Mutating a nanobody against a LysR-family regulator

The target, a Vibrionaceae LysR-family transcriptional regulator or one domain of it: MDKFDCLNVFIRTAQLGSFTATANALNLTQSAVSKKIAWLEQQVGFALFHRNSRKIALTPQGDEYAKHCEQVLTDMHTIETRLRGDRLTCEVSCDCLCPV

The starting nanobody (VHH): QVQLVESGGGLVQAGDSLRLSCAASGRTSSLAAMAWFRQAPGKEREFVAAINWSDGSTYYADSVRGRFTISKDNAKNTVNLRMNSLKSEDTAIYYCAAQLESYYNYYRLDDMYDYWGQGTQVTVSS

Predicted starting complex, target first:
């Protein structure tokens, strides 16, 4: 298991609110999505989704982790783009504000 | 790959009982749960009942609690739904669904089931 891969799977699932939608977007099965998120929970030592619920539900720790990790991945993309020399400055366009 | 085959549907009268069965075949060693969903004409598919394959825990929609019983036969990889006191609003296509290995108990969400049967029609006349 690769932690960055599992983190991306978790963040996408938190954003979409659906294991099937995440699976489709990433060409995975929903069982594989479930395994990657559960592995990430074991690595970080806290639950990200409630294990038992009528609806898909982030734990309070999962909600906070998703927000922080989304920012971390954005910051990594930003620095990689700047160092690659693709942009004159981040403030020239919406790339730093609107990663689509 | 897992194949699911439902059986036992038909036309019955209100107040009657009916038993549905679903047999799972193929790569079933990782089976985590099986469930029944139903879809009436013009409505969204809705959860009916589920059973955890490991510990046998059962879960029911509020609309069927006390009337329907889900059970399993591990030797045959078969799940059954005994439907008692049937009502006209129980009329629907009933689908068997299976979840392989999972770490989340979202049994009521069709989003969590990888494999689906073709469905069997249950019609309850008044």
């Amino acid at each position: 298991m690769d932690k960055f891969d599992c983190l991306n799977v978790f963040i996408r699932t938190a954003q979409l609110g659906s294991f099937t939608a995440t699976a489709n977007a990433l060409n995975l099965t929903q069982s594989a999505v479930s395994k990657k998120i559960a592995w990430l929970e074991q690595q970080v030592g806290f639950a990200l989704f409630h294990r038992n619920s009528r609806k898909i539900a982030l734990t309070p720790q999962g909600d906070e982790y998703a927000k922080h990790c989304e920012q971390v991945l954005t910051d990594m993309h930003t620095i990689e783009t700047r160092l690659r020399g693709d942009r004159l400055t981040c403030e020239v366009s919406c790339d730093c504000l609107c990663p689509v | 790959q897992v194949q699911l085959v439902e059986s036992g549907g038909g036309l019955v009268q209100a107040g009657d009982s009916l038993r549905l069965s679903c047999a799972a075949s193929g790569r079933t060693s990782s089976l985590a749960a099986m469930a029944w969903f139903r879809q009436a004409p013009g409505k969204e598919r809705e959860f009916v009942a589920a059973i955890n394959w490991s510990d046998g825990s059962t879960y029911y929609a509020d609309s069927v609690r006390g009337r329907f019983t889900i059970s399993k036969d591990n030797a045959k990889n078969t799940v059954n739904l005994r439907m008692n006191s049937l009502k006209s609003e129980d009329t629907a296509i009933y689908y068997c669904a299976a979840q392989l290995e999972s770490y989340y108990n979202y049994y009521r969400l069709d989003d969590m089931y990888d494999y689906w049967g073709q469905g069997t029609q249950v019609t309850v006349s008044s």

The site comprised target residues around Phe19, a helical stretch from Gln30 to Glu41, and a loop from Phe49 to Ile56. The nanobody, numbered sequentially along its chain, engaged it mainly through CDR3. All structures were computed, and effects on binding were inferred from their interface scores rather than measured. Each candidate was compared with the template, the best design so far.

1. S102T, in CDR3, was predicted to be strongly deleterious. Binder Ser102 had no stable target contact, yet adding a methyl group left the complex without a reliable model. Branching may have disturbed the loop's shape, but the contacts offered no explanation.

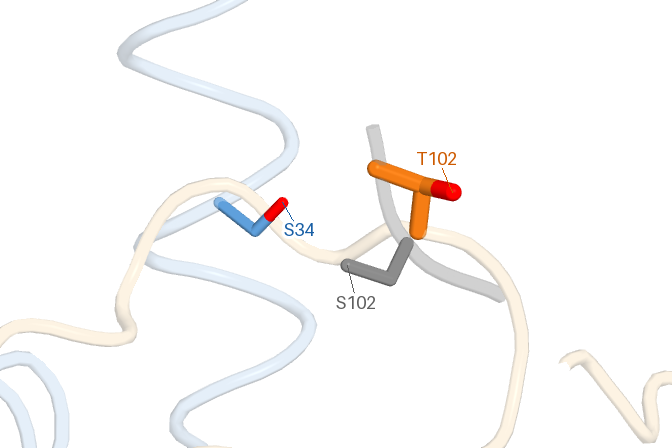
S102T overlaid on the template's pose near target Ser34, with the old side chain gray, the new one orange and target residues blue. Throughout, dashed lines are the polar contacts of just the one model drawn; only those that persist from model to model count as bonds in the text.

2. Y103W, R108E and L109W together ranked far lower. In CDR3, Tyr103 had rested against target Lys35 and Ala38, Arg108 against Arg54, and Leu109 against Lys55 and Ile56. Glutamate should have complemented Arg54, but the candidate could not be placed reliably, perhaps because of the bulky tryptophans.

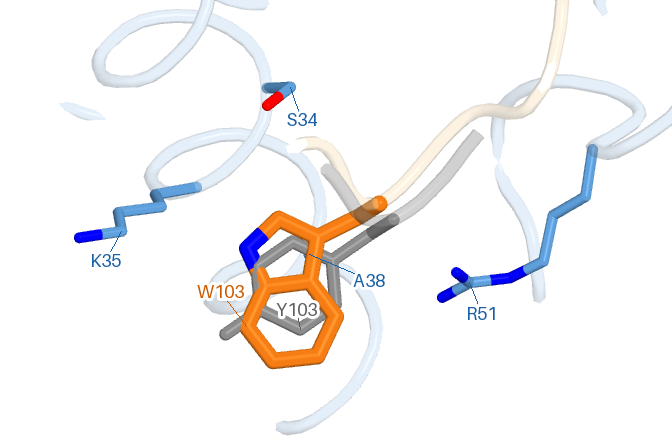
Y103W with target Ser34, Lys35, Ala38 and Arg51.

3. D55S, R108A and L109D gave a better predicted binder, which became the template. Ala108 kept contact with target Arg54 without the like charge and added a backbone hydrogen bond to it. Asp109 lay against target Lys55 but gave up Ile56, while CDR2 position 55 had no stable contact before or after. Binder Asn105 and Tyr107 gained backbone bonds to target Ser53, although Glu101 lost its salt bridge to target Lys35. Making CDR3 less positive plausibly suited this basic loop, but no mutation was tested alone.

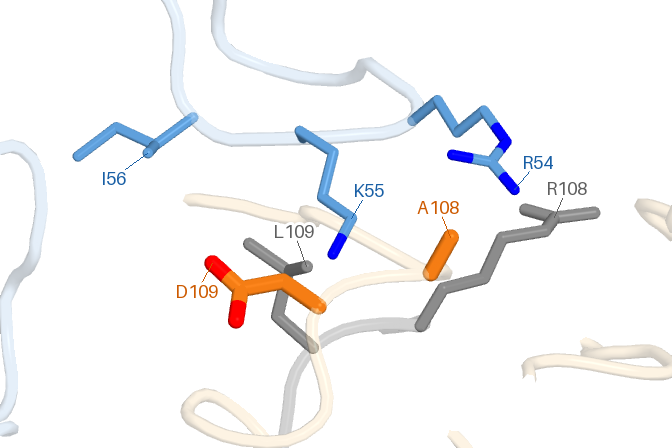
L109D and R108A with target Arg54, Lys55 and Ile56.

4. Y104W, Y106L and D111L were far inferior by the score, and no dependable complex emerged. Binder Tyr104 and Tyr106 had both touched target Phe19, while hydrogen-bonding to Glu41 and the His50 backbone, respectively. Binder Asp111 had bonded to target Ser18 and Thr20. Replacing all three probably sacrificed both fit and polar contacts.

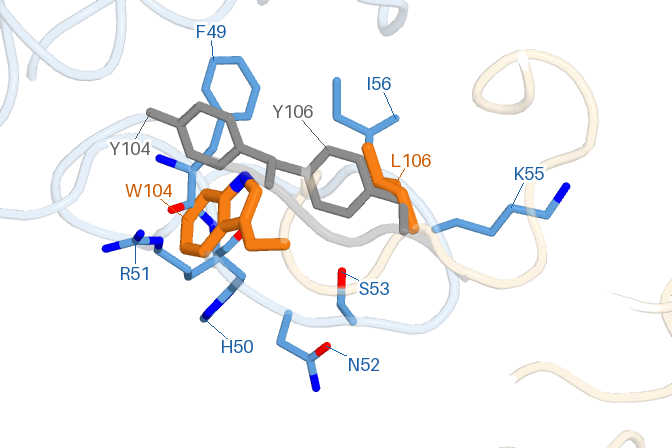
Y104W and Y106L overlaid on the template's pose, beside target Phe49 to Ser53, Lys55 and Ile56.

5. Y106W with D111M was predicted to be highly damaging. Binder Trp106 retained contact with target Phe19, Lys55 and Ile56 and the bond to the His50 backbone, but traded packing against His50 and Ser53 for Phe49. Met111 held target Thr20 but lost the Ser18 bond, and binder Tyr104 lost its bond to the target Ala38 backbone. The larger ring may have unsettled its neighbour, though methionine could also have been responsible.

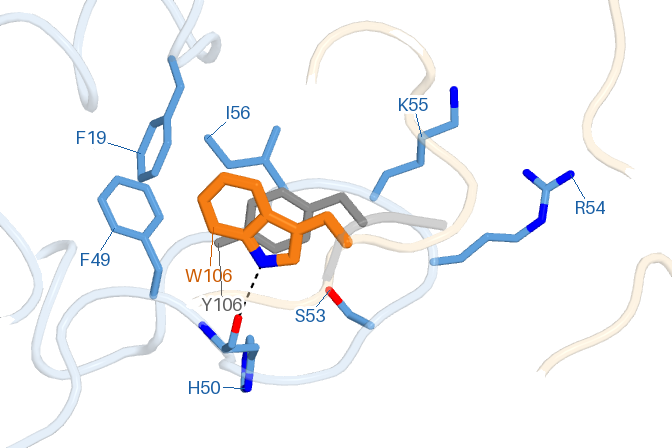
Y106W with target Phe19, Phe49, His50 and Ser53 to Ile56.

6. S102L ranked much lower. Binder Ser102 had only grazed target Ser34, and leucine produced no trustworthy arrangement. As with threonine, added bulk seemed unwelcome here.

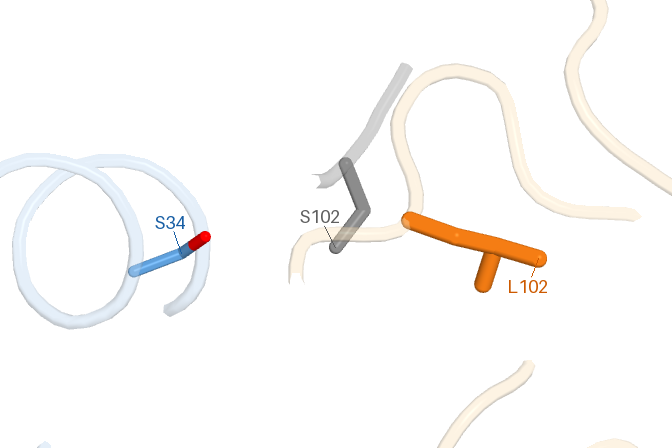
S102L overlaid on the template's pose near target Ser34.

7. Y104F, Y106N and D109I made a much poorer predicted binder, with an uncertain placement. Phe104 lacked the hydroxyl for bonding to target Glu41, Asn106 lacked the ring that had met Phe19 and Ile56, and Ile109 removed the negative charge beside Lys55. Any of these losses could have mattered.

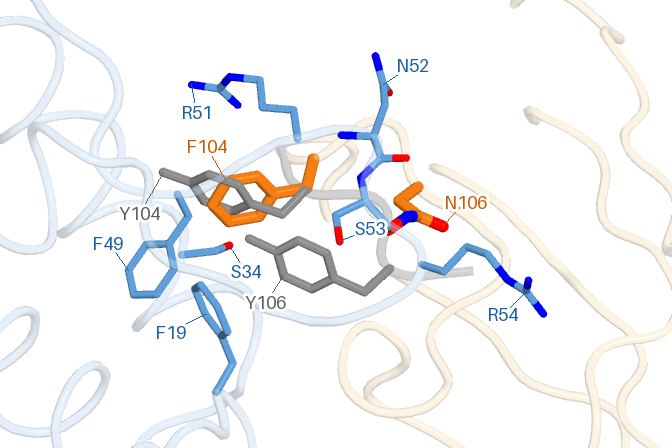
Y104F and Y106N with target Phe19, Ser34, Phe49 and Arg51 to Arg54.

8. Y107D was markedly inferior by the score. Binder Tyr107 had lain against target Ser53 and Arg54 and paired with their backbones. Aspartate could in principle have kept those bonds and attracted Arg54, yet no reliable complex formed in the model. The ring may therefore have helped hold the backbone in position.

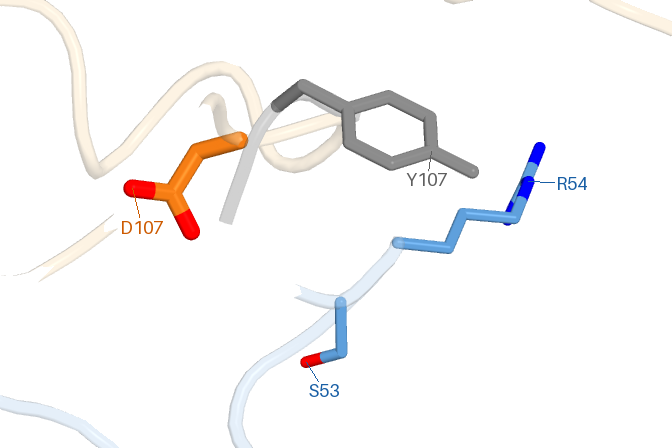
Y107D overlaid on the template's pose near target Ser53 and Arg54.

9. Y103R, D109E and D111G were predicted to be severely deleterious, leaving the binding mode unresolved. Binder Tyr103 had covered target Ser34, Lys35 and Ala38, so arginine risked repulsion from Lys35. Glu109 lengthened the acid beside target Lys55, and Gly111 removed the side chain near Ser18 and Thr20. Their separate effects were unknown.

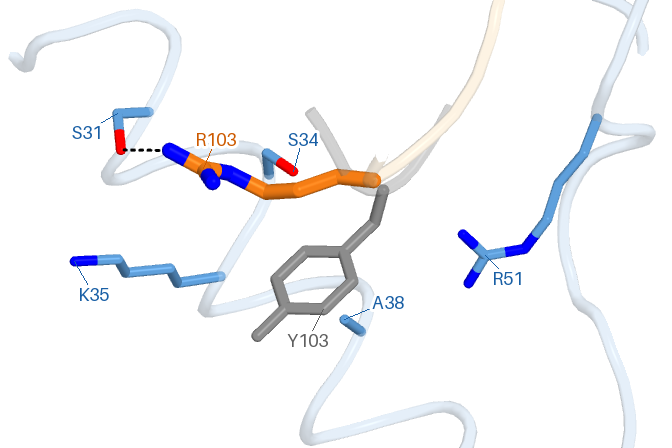
Y103R with target Ser31, Ser34, Lys35, Ala38 and Arg51.

10. L100D with D111G was superior by the score and became the template. Binder Gly111 hydrogen-bonded through its backbone to target Ser18, Phe19 and Thr20, perhaps approaching more closely without a side chain. CDR3 position 100, previously without a stable contact, gained a backbone bond to target Gln30. Binder Glu101 also bonded to target Ser31, and Ser102 to Gln30 and Ser34. Neither mutation could be credited alone, but glycine's presence suggested that its partners had caused the previous candidate's decline.

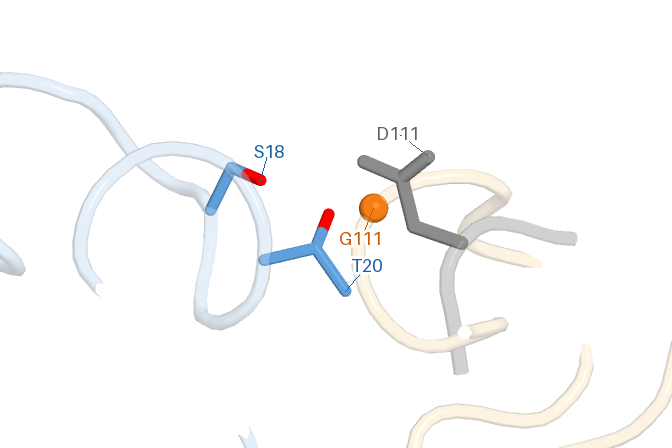
D111G with target Ser18 and Thr20.

11. Y104K on its own ranked far lower, with no credible model of the complex. Binder Tyr104 had nestled among target Phe19, Ser34, Ile37, Ala38, Glu41, Phe49 and Arg51, bonding to Glu41 and the Ala38 backbone. Lysine might have paired with Glu41, but a flexible, charged chain probably could not replace the ring in this partly hydrophobic pocket.

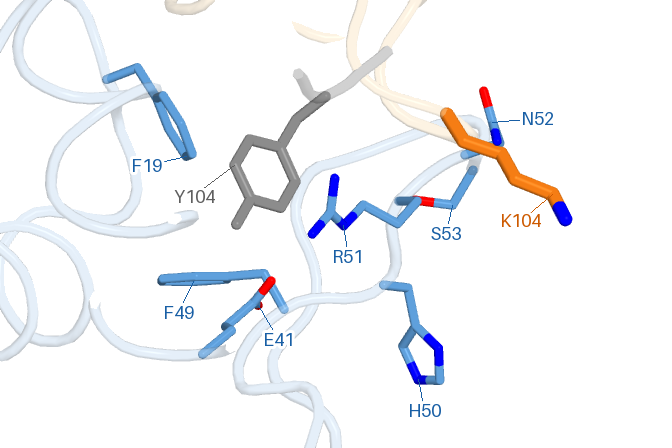
Y104K overlaid on the template's pose, beside target Phe19, Glu41 and Phe49 to Ser53.

12. A108E, D109Y and G111L were predicted to be very damaging, and the placement became unreliable. Binder Ala108 had paired with the target Arg54 backbone, Asp109 had touched Lys55 and bonded to the Ile56 backbone, and Gly111 had bonded along Ser18 to Thr20. Every replacement was larger, so crowding was a plausible cause.

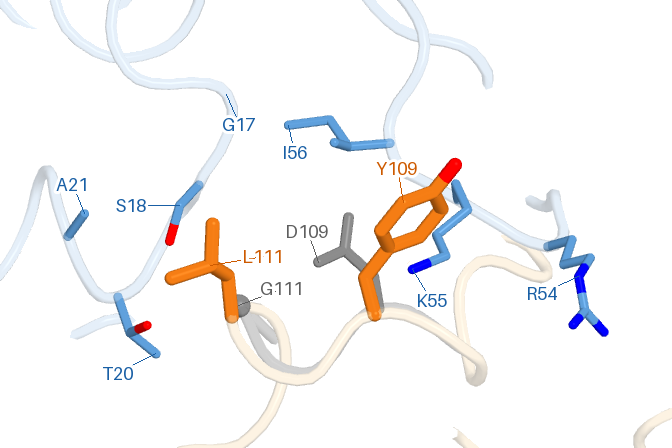
D109Y and G111L overlaid on the template's pose, beside target Gly17, Ser18, Thr20, Ala21 and Arg54 to Ile56.

13. S102D yielded a far poorer predicted binder. Binder Ser102 had by then been hydrogen-bonding to target Gln30 and Ser34, whereas the aspartate version could not be positioned with confidence. Polarity was apparently not enough, and serine's small size may have been the common requirement.

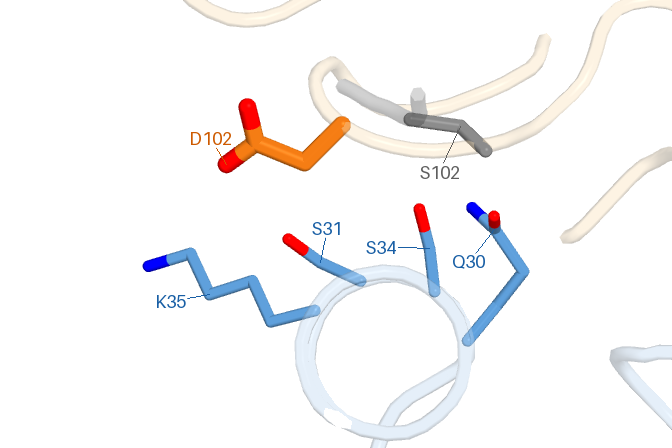
S102D overlaid on the template's pose near target Gln30, Ser31, Ser34 and Lys35.

14. S102N with Y104K was greatly inferior by the score, with no dependable binding mode. The pair replaced the serine bonded to target Gln30 and Ser34 and the tyrosine beside Phe19 and Glu41. Since Y104K alone had caused a large drop, little could be learned about asparagine.

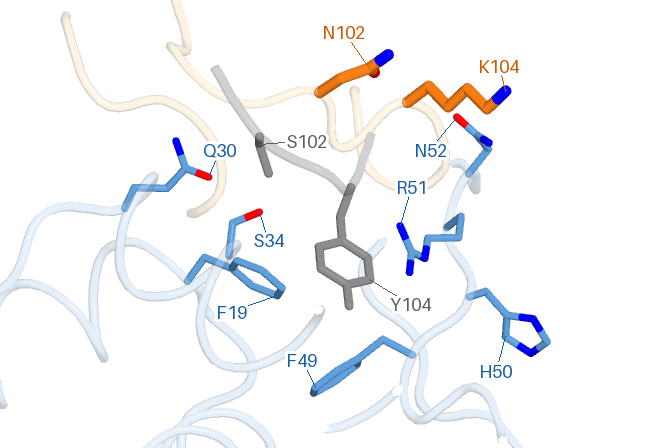
Y104K and S102N overlaid on the template's pose, beside target Phe19, Gln30, Ser34 and Phe49 to Asn52.

15. A32S, in CDR1, was predicted to be beneficial and was carried forward. Neither alanine nor serine made a stable target contact. Elsewhere, the binder's framework engaged target Arg54: Phe47 lay against it, Tyr60 offered a backbone hydrogen bond, and Asp62 formed a salt bridge. Binder Asp100 and Ser102 lost their bonds to target Gln30, and Glu101 its bond to Ser31. The effect was presumably indirect, perhaps a shift in loop shape or orientation.

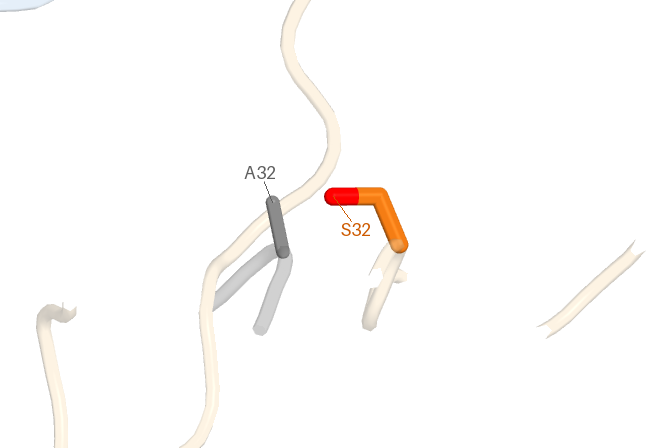
A32S, with no target residue close enough to be drawn.

16. N105D with G111L ranked much lower and gave no reliable complex. Binder Asn105 had hydrogen-bonded to target Asn52 and paired with the backbones of Arg51 and Ser53, while Gly111 had bonded to Thr20. Aspartate removed a side-chain hydrogen-bond donor and leucine added bulk, and either could have been disruptive.

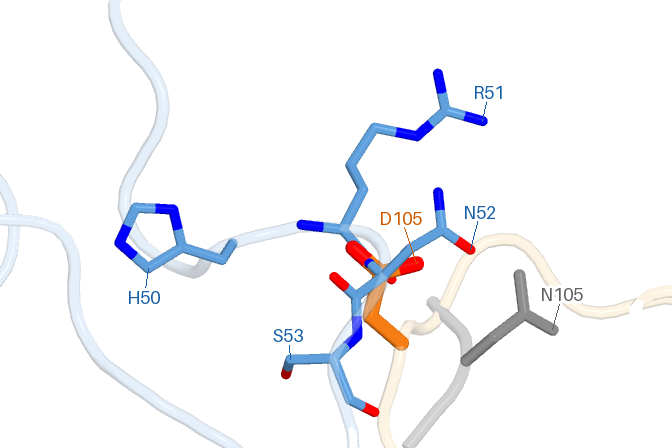
N105D overlaid on the template's pose near target His50 to Ser53.

Candidate 15 was the best overall, carrying A32S, D55S, L100D, R108A, L109D and D111G. It ranked far above the starting design, and its interface was predicted with confidence.

Its sequence: QVQLVESGGGLVQAGDSLRLSCAASGRTSSLSAMAWFRQAPGKEREFVAAINWSSGSTYYADSVRGRFTISKDNAKNTVNLRMNSLKSEDTAIYYCAAQDESYYNYYADDGMYDYWGQGTQVTVSS

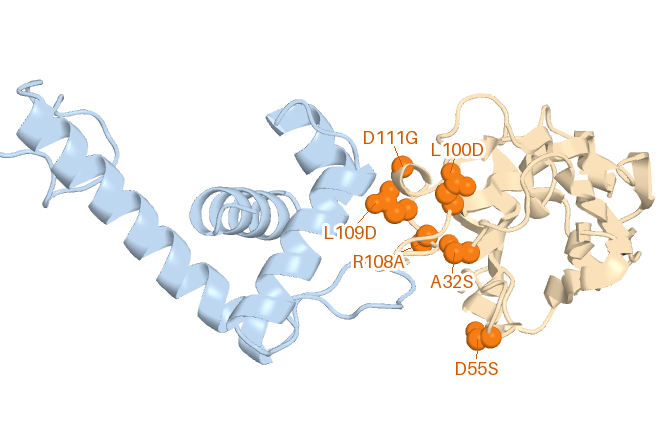
The final complex, with the target pale blue, the binder pale orange and side chains that differ from the start as orange spheres.

The predictions favored a CDR3 whose backbone paired with target Arg51 to Arg54 through binder positions 103, 105, 107 and 108. Tyr104 filled the pocket between target Phe19 and Glu41, and Tyr106 met Phe19, Lys55 and Ile56, each combining an aromatic ring with hydrogen bonding. Tyr103 covered target Ala38 and Arg51, while Asn105 and Tyr107 bonded to Asn52. Single mutations supported keeping Tyr104, Tyr107 and a small serine at 102 most directly.

Around the target's basic loop, the models favored a small, neutral residue at binder position 108, aspartate at 109 and framework Asp62 opposite Arg54. Glycine suited position 111 beside target Thr20. The choices at 108, 109 and 111 came only from combined mutations, and Asp109 had no stable contact in the final model. The predictions argued against enlarging position 102, exchanging the central tyrosines for charged residues and, less directly, adding bulk at 109 or 111.